User: The target is a glutaredoxin family protein from Microbacteriaceae. Where does this antibody Fv sit on it?

Target: MTADTGVTVEAPAITVTIFSKNDCTNCTNTEKQLDRRGVPYREINVQEDTAPREEFGGRTPFEHVVETYGRQMPVVVVNDHARIDWWAGARIDKMLDLVKQFDEVGQLIPEDQRVAR

Starting Fv: VH: QVQLVESGGGLIQPGGSLRLSCAASGFNFSKYSFSWVRQAPGKGLEWVSVIYLDGLTDYADSVKGRFTISRDNSKNTLYLQMNSLRAEDTAVYYCARGDGFHGDAKYWGQGTLVTVSS VL: QSALTQPPSASGSPGQSVTISCTGTSSDLGSDGDVSWYQQHPGKAPKLMIYENNKRPSGVPDRFSGSKSGNTASLTVSGLQAEDEADYYCSSEIWRRDTEVFGGGTKLTVL

Predicted starting complex, target first:
Amino acid sequence: MTADTGVTVEAPAITVTIFSKNDCTNCTNTEKQLDRRGVPYREINVQEDTAPREEFGGRTPFEHVVETYGRQMPVVVVNDHARIDWWAGARIDKMLDLVKQFDEVGQLIPEDQRVAR
Amino acid sequence: QVQLVESGGGLIQPGGSLRLSCAASGFNFSKYSFSWVRQAPGKGLEWVSVIYLDGLTDYADSVKGRFTISRDNSKNTLYLQMNSLRAEDTAVYYCARGDGFHGDAKYWGQGTLVTVSS
Amino acid sequence: QSALTQPPSASGSPGQSVTISCTGTSSDLGSDGDVSWYQQHPGKAPKLMIYENNKRPSGVPDRFSGSKSGNTASLTVSGLQAEDEADYYCSSEIWRRDTEVFGGGTKLTVL
Repeated sequence: MTADTGVTVEAPAITVTIFSKNDCTNCTNTEKQLDRRGVPYREINVQEDTAPREEFGGRTPFEHVVETYGRQMPVVVVNDHARIDWWAGARIDKMLDLVKQFDEVGQLIPEDQRVAR
Repeated sequence: QVQLVESGGGLIQPGGSLRLSCAASGFNFSKYSFSWVRQAPGKGLEWVSVIYLDGLTDYADSVKGRFTISRDNSKNTLYLQMNSLRAEDTAVYYCARGDGFHGDAKYWGQGTLVTVSS
Repeated sequence: QSALTQPPSASGSPGQSVTISCTGTSSDLGSDGDVSWYQQHPGKAPKLMIYENNKRPSGVPDRFSGSKSGNTASLTVSGLQAEDEADYYCSSEIWRRDTEVFGGGTKLTVL
């Protein structure tokens, strides 16, 4: 494995996963507000992504979410490599706290690279 | 004690402009998001605009492009600049603050009346 | 048109209970949507009565209760009193609806 000598790794990248479903206004709004503020995330639509995954112990995304978090969507999972935090539903307070967390460690997408909404 | 006081309402002709103010006291203004909500005479409540504590904004489709919400944290004041006013903008305009959770506007001003009429 | 549908009126006699409904689409009020309720007396600003579906702010009597099931939220006023005569509005906590985040309102009459 070749070391990347040009990169300073002071904090591991915070990962954000949004579990969503079809026809979910709260999911769309959560993504819009995060996109505007430059928080990177992946989206897993539990009604469209139905195959079992190794990352979920062989469970489907839907099975994983329901068994771990609950049925209210979106479920937003934040892994900062020290702990896993999460919330369900549309929470502007949690979204703004997450933006602050990303900003404090310099991991926000630069303004000129963000999705315009 | 939390207090919100709207001002700047009045009678204006269609196509005119007005700027509403909402003076806030009794709390740390910079820590909160604020909304404008209006109510036409004899009608229901209609959300107009929000400004978040980080300065981003959202607008109802009916006012987008004509109204601008803004805030001055140094003056503890919220503003609504209303341009290209129409008769359907006639309403009492309220400013409102949430009490720590979005969608739960606990504190409201008394409202200021805007009448758009020839 | 409001995305949240309320009956235009409701009534009850003193001491009775009345329930006001607020119905939306699955995308507005399903498992995802939190609902607030506001009371408005004539000439007054709205007052928050219920938030997060069923929670009461400090100072709101416990005879006001909220619930949500599926796409329908409900406000129940028990032990009805004359001062409960007012307009009542439901509101969704969803910020992305650029119009009509309030229900159309229900005029509650105490008979």

Expert: It covers a patch of helices and adjoining loops. The heavy chain (HC) meets the target's Gln33, Arg36, Arg37, Ile92 and Leu96, and the light chain (LC) meets Lys21, Thr25, Asn26 and Met73. All structures and binding changes here are computed, not measured. Numbering is sequential along each chain, and residues without an HC or LC label are the target's.

User: What does HC Asp54→Glu / LC Arg96→Ser do?

Expert: HC Asp54 forms a salt bridge with Arg37 and rests against Leu96, while LC Arg96 grazes Thr25 and Asn29. The candidate is strongly disfavored by the calculation. No reliable pose emerges. Glutamate keeps the charge, so its extra length may be the problem, though the serine could also contribute.

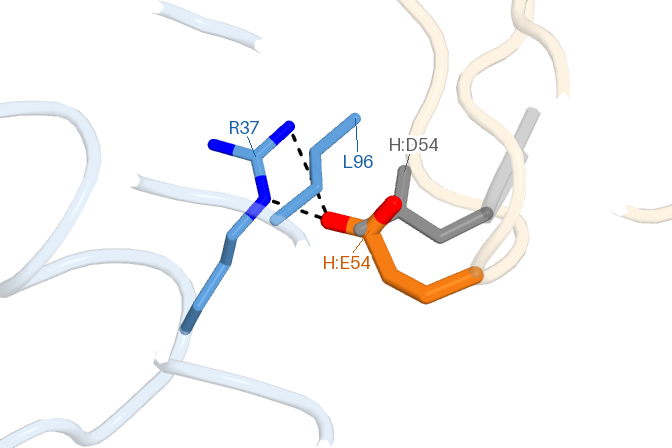
HC Asp54→Glu beside Arg37 and Leu96, with the old side chain gray, the new one orange and target residues blue. Only one of the repeated predictions is pictured each time, with dashes for its possible hydrogen bonds; the description keeps to bonds found in a majority of the models.

User: And HC Tyr52→Asp / HC His102→Tyr?

Expert: HC Tyr52 lies against Ile92, and HC His102 brushes Ala90. Predicted affinity falls sharply. The Fv cannot be placed with confidence, plausibly because a small, charged aspartate covers hydrophobic Ile92 poorly.

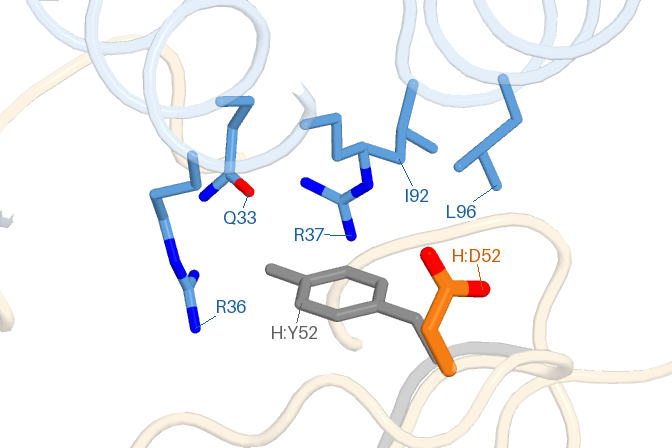
HC Tyr52→Asp, overlaid on the earlier pose, near Gln33, Arg37, Ile92 and Leu96.

User: What about HC Leu53→Tyr / LC Ser27→Thr / LC Asp32→Thr?

Expert: HC Leu53 contacts Leu96, and LC Ser27 has a backbone hydrogen bond to Thr25. LC Asp32 pairs with Lys21, bonds through its backbone to Asn26 and touches Met73. The set is predicted to impair binding. Its pose is uncertain, but losing the charge opposite Lys21 may matter.

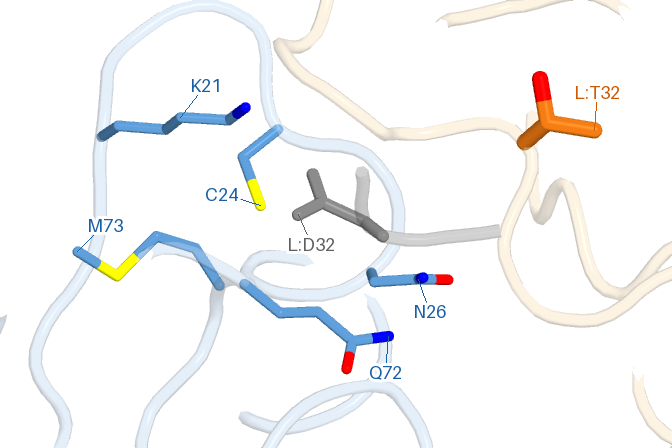
LC Asp32→Thr, overlaid on the earlier pose, near Lys21, Asn26 and Met73.

User: How does HC Gly100→Leu / LC Arg96→Leu fare?

Expert: HC Gly100 only skims Asp93, as LC Arg96 does Thr25 and Asn29. Predicted affinity rises, and this becomes the working design.

In a shifted pose, LC Leu96 packs against Thr25, while HC Leu100 finds no lasting partner. HC Asp99 reaches Ile92 and HC His102 hydrogen-bonds to Asp93, although HC Leu53 leaves Leu96 and LC Asp32 releases Lys21 and Asn26. Leucine may suit the methyl group of Thr25 better than arginine does, but neither substitution is tested alone.

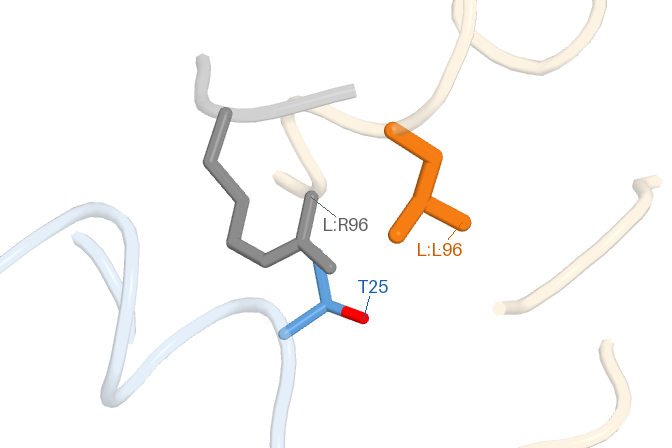
LC Arg96→Leu beside Thr25, with the old binder overlaid on the new pose.

User: What happens with HC Tyr52→Gln / LC Ser27→Ala / LC Leu96→Asp?

Expert: HC Tyr52 covers Ile92, LC Ser27 now grazes Lys21 and Asp23, and LC Leu96 meets Thr25. This combination is predicted to destabilize the complex greatly. It yields no dependable pose, perhaps because two packing side chains give way to more polar ones.

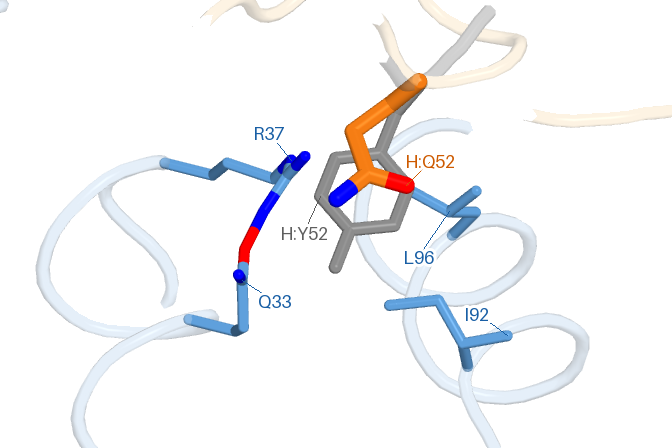
HC Tyr52→Gln with Gln33, Arg37, Ile92 and Leu96.

User: And HC Tyr52→Trp / HC Leu56→Trp / HC Asp58→Gln / HC Asp99→Leu?

Expert: HC Tyr52 and HC Asp99 touch Ile92, and HC Leu56 lies along Arg36 and Arg37. HC Asp58 forms salt bridges with Lys32 and Arg36 and a hydrogen bond with Gln33. The candidate is predicted to be severely damaging. Its placement is unresolved; the tryptophans may crowd the helices, and neutral glutamine cannot keep the salt bridges.

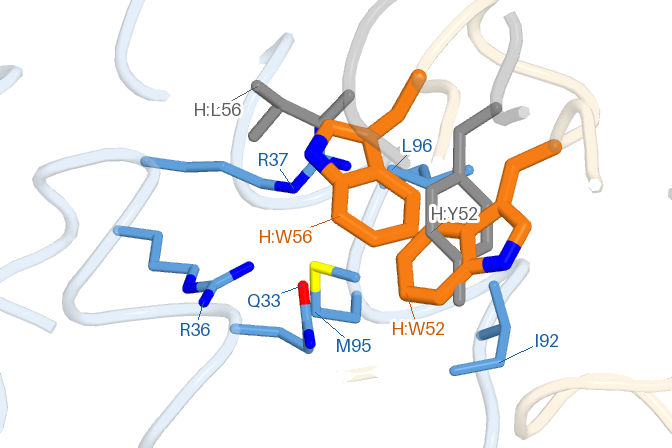
HC Tyr52→Trp / HC Leu56→Trp near Gln33, Arg36, Arg37 and Ile92.

User: What of LC Asp28→Asn / LC Ser31→Glu?

Expert: LC Asp28 has no consistent partner, and LC Ser31 brushes Asn26 and Gln72. The pair is predicted to be tolerated, with no clear gain, so the working design stays. Neither new residue engages the target. A shift restores the lost contacts of HC Leu53 and LC Asp32 but separates HC His102 from Asp93 and LC Leu29 from Lys21, possibly an even trade.

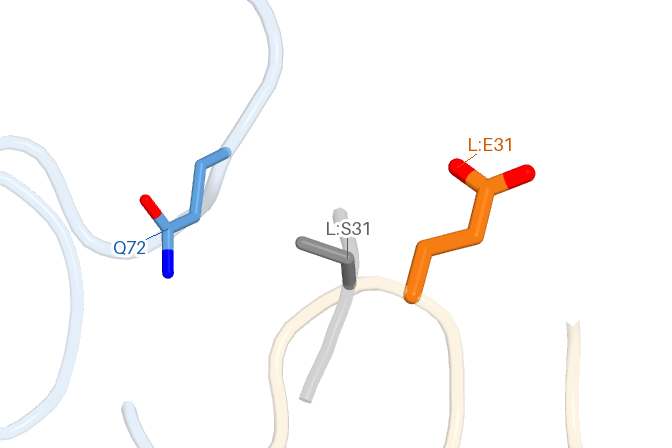
LC Ser31→Glu beside Gln72.

User: What does HC Asp54→Gly / LC Trp95→Pro do?

Expert: HC Asp54 pairs with Arg37. LC Trp95 lies against Asn29, Gln33 and Ile92, its backbone bonding to Asn29. Predicted affinity falls steeply. The Fv docks differently, with the HC Gly54 backbone bonding to Arg59 and Glu63 and LC Pro95 against Gln72. Losing both a salt bridge and a broad aromatic surface probably undermines the earlier arrangement.

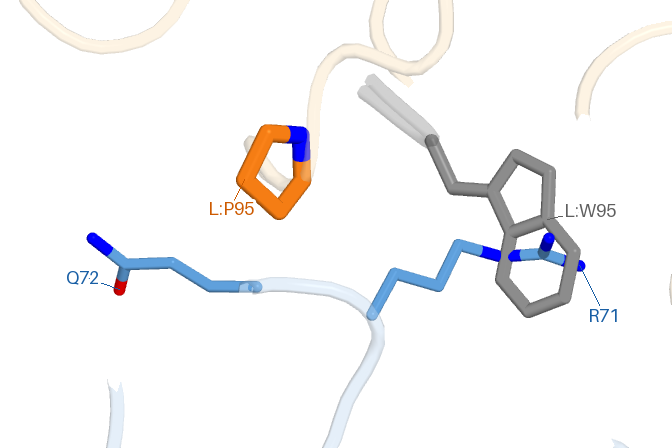
LC Trp95→Pro near Arg71 and Gln72, with the old binder overlaid on the new pose.

User: How about LC Ser31→Asp / LC Glu93→Pro / LC Trp95→Glu?

Expert: LC Ser31 skims Asn26 and Gln72, LC Glu93 rests on Arg91, and LC Trp95 spans Asn29, Gln33 and Ile92. The candidate is favored by the calculation and becomes the working design.

LC Asp31 holds no contact, LC Pro93 grazes Asn29, and LC Glu95 lightly touches Thr25, Thr28 and Asn29. As the pose shifts, HC Leu53 regains Leu96, LC Asp32 regains Lys21 and HC Phe101 meets Gln33, while HC His102 and LC Leu29 lose their partners. The benefit may be indirect, since the new residues' own contacts do not explain it.

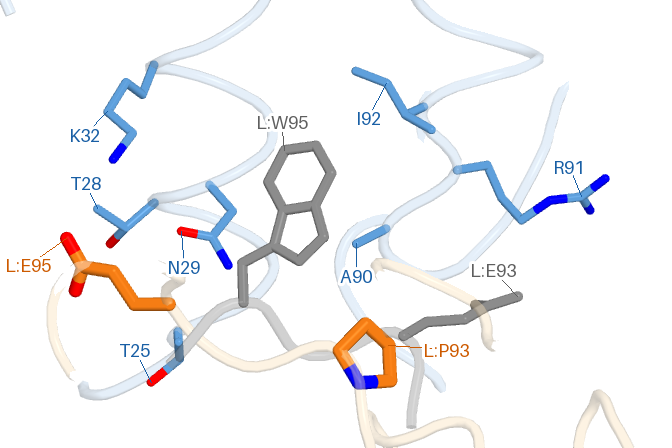
LC Trp95→Glu / LC Glu93→Pro near Thr25, Thr28, Asn29, Arg91 and Ile92.

User: And HC Lys31→Asp / HC Ser33→His / HC Phe34→Met / HC Phe101→Lys?

Expert: Of these, only HC Phe101 steadily touches the target, at Gln33 and Ile92. The set is predicted to improve binding, and all four substitutions enter the working design.

The pose shifts, bringing HC His33 against Ile92 and LC Ser27 against Asp23. HC Lys101 lies on Arg91 despite their like charges. The histidine ring reaches farther than serine, and its packing may help offset that repulsion, but the credit cannot be assigned.

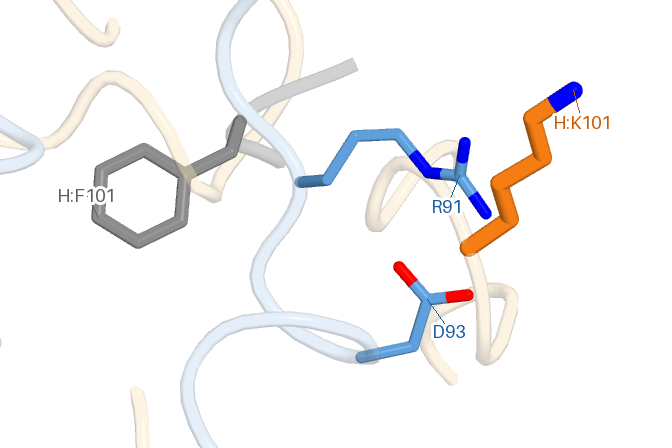
HC Phe101→Lys near Arg91 and Asp93, with the old binder overlaid on the new pose.

User: What happens with HC Asp104→Ala / LC Arg97→Glu?

Expert: HC Asp104 has no regular target partner, and LC Arg97 just reaches Asn29. The pair is disfavored by the calculation. Neither replacement holds a contact, and HC Lys101 leaves Arg91, removing both packing and a possible repulsion. The contacts offer no clear explanation.

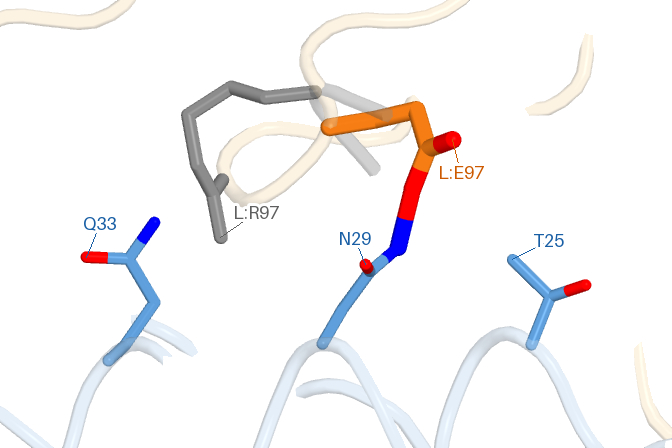
LC Arg97→Glu with Thr25, Asn29 and Gln33.

User: And LC Ile94→Thr / LC Arg97→Glu?

Expert: LC Ile94 makes no persistent target contact in the working design, and LC Arg97 brushes Asn29. Predicted affinity falls. In a shifted pose, LC Thr94 grazes Thr25 and Asn29, and LC Glu97 grazes Lys32. HC His33 bonds to Asp93 and HC His102 meets Asn29, but HC Lys101 loses Arg91 and LC Ser27 loses Asp23. The glutamate shared with the previous candidate is a suspect, though it is never isolated.

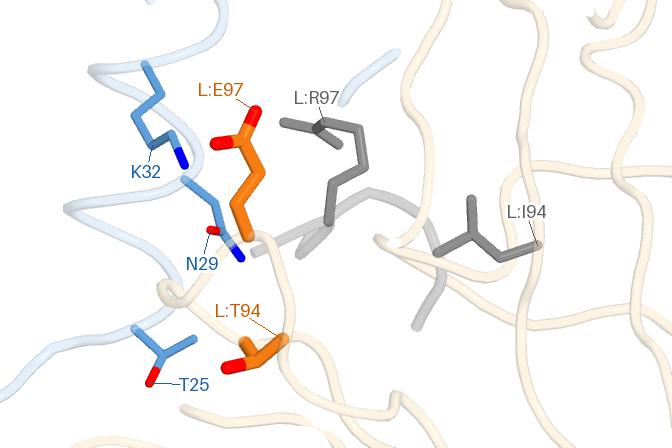
LC Arg97→Glu / LC Ile94→Thr near Thr25, Asn29 and Lys32, with the old binder overlaid on the new pose.

User: How does HC Leu53→Tyr / HC Asp58→Asn / LC Gly33→Tyr / LC Thr99→Leu fare?

Expert: HC Leu53 touches Leu96, and HC Asp58 bonds to Gln33 and pairs with Arg36. LC Gly33 skims Asn26, while LC Thr99 has no stable partner. The set is predicted to impair binding severely.

HC Tyr53 keeps Leu96, which HC Asp54 also reaches, and LC Leu99 stays unengaged. LC Tyr33 hydrogen-bonds to Asp23 and Thr25 and lies against Asn26, while LC Arg97 and LC Asp98 gain bonds to Asn29 and Gln33, respectively. HC Asn58, however, merely brushes Lys32 and Arg36. The lost salt bridge may outweigh all those additions.

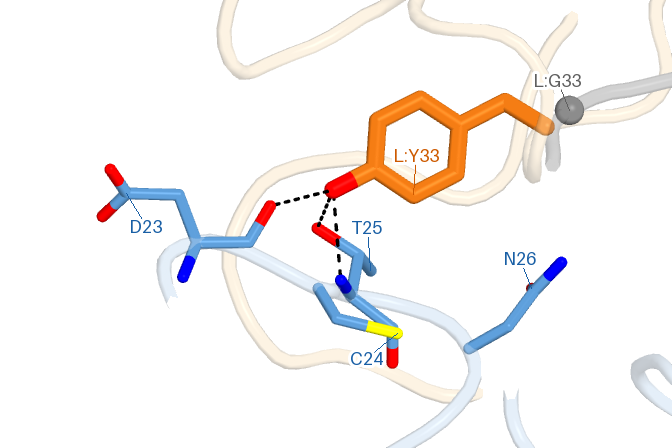
LC Gly33→Tyr with Asp23, Cys24, Thr25 and Asn26.

User: What about HC Leu53→Lys / HC Asp54→Thr / LC Thr99→Ser?

Expert: HC Leu53 rests on Leu96, HC Asp54 pairs with Arg37, and LC Thr99 lacks a steady contact. The candidate is predicted to be highly damaging. No trustworthy pose results. Removing an acid and adding a lysine near Arg37 probably turns attraction into repulsion.

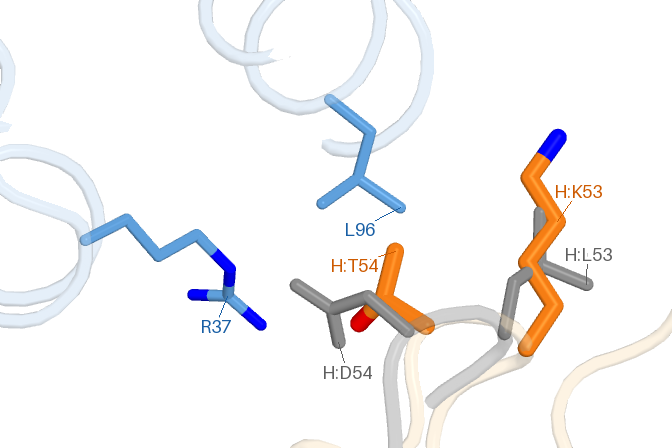
HC Asp54→Thr / HC Leu53→Lys, overlaid on the earlier pose, beside Arg37 and Leu96.

User: And HC Asp54→Trp / HC Lys101→Trp / LC Asp28→Leu / LC Asp32→Arg?

Expert: HC Asp54 pairs with Arg37, HC Lys101 lies on Arg91, and LC Asp28 grazes Thr25. LC Asp32 bridges to Lys21 and hydrogen-bonds with Asn26 and Met73. The changes are predicted to destabilize the complex markedly. The pose is undetermined, but both salt bridges lose their acids, and the new arginine may repel Lys21.

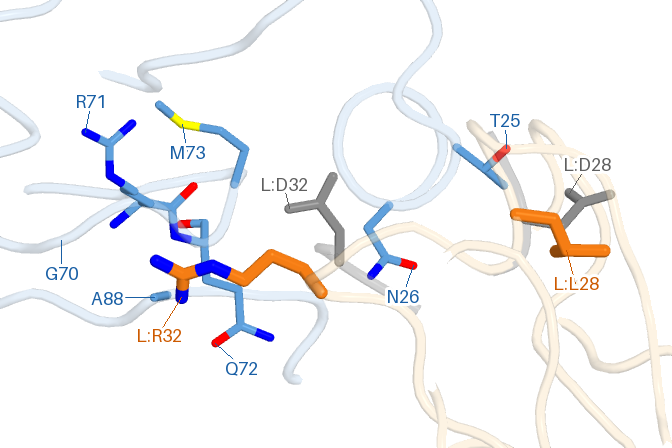
LC Asp32→Arg / LC Asp28→Leu, overlaid on the earlier pose, near Thr25, Asn26, Gln72 and Met73.

User: Which design comes out best overall?

Expert: It combines HC Lys31→Asp / HC Ser33→His / HC Phe34→Met / HC Gly100→Leu / HC Phe101→Lys with LC Ser31→Asp / LC Glu93→Pro / LC Trp95→Glu / LC Arg96→Leu. The calculation favors it strongly over the start, with moderate confidence in its interface.

Its sequence: VH: QVQLVESGGGLIQPGGSLRLSCAASGFNFSDYHMSWVRQAPGKGLEWVSVIYLDGLTDYADSVKGRFTISRDNSKNTLYLQMNSLRAEDTAVYYCARGDLKHGDAKYWGQGTLVTVSS VL: QSALTQPPSASGSPGQSVTISCTGTSSDLGDDGDVSWYQQHPGKAPKLMIYENNKRPSGVPDRFSGSKSGNTASLTVSGLQAEDEADYYCSSPIELRDTEVFGGGTKLTVL

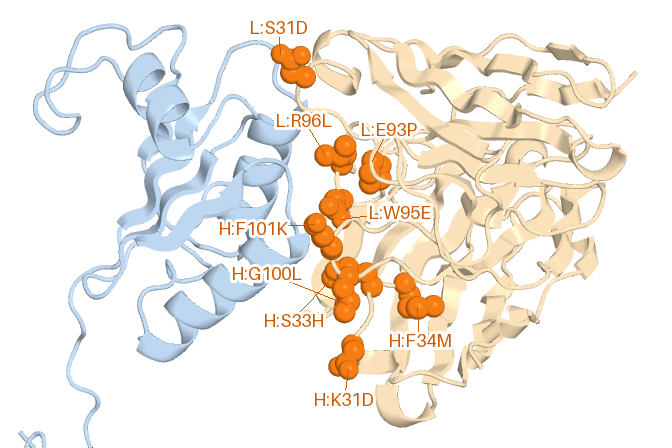
The final complex, with the target pale blue, the binder pale orange and side chains that differ from the start as orange spheres.

User: What does this target want from a binder?

Expert: The predictions favor acids facing its basic residues: HC Asp54 at Arg37, HC Asp58 at Arg36, LC Asp32 at Lys21 and LC Asp98 at Lys32. They also favor rings at HC Tyr52 and HC His33 over Ile92, which LC Glu95 touches too in the final model, and aliphatic packing from HC Leu53 on Leu96 and HC Leu56 along Arg36 and Arg37. Backbone hydrogen bonds link HC Thr57 to Arg36 and LC Ser27 to Thr25.

They argue most against replacing HC Tyr52, HC Asp54 or HC Asp58, even with similar residues, and also against replacing LC Asp32 or introducing LC Glu97. The third loops of both chains offer more room for change, although extra contacts alone do not ensure better predicted binding. Because every candidate combines substitutions, each preference for a single position remains an inference.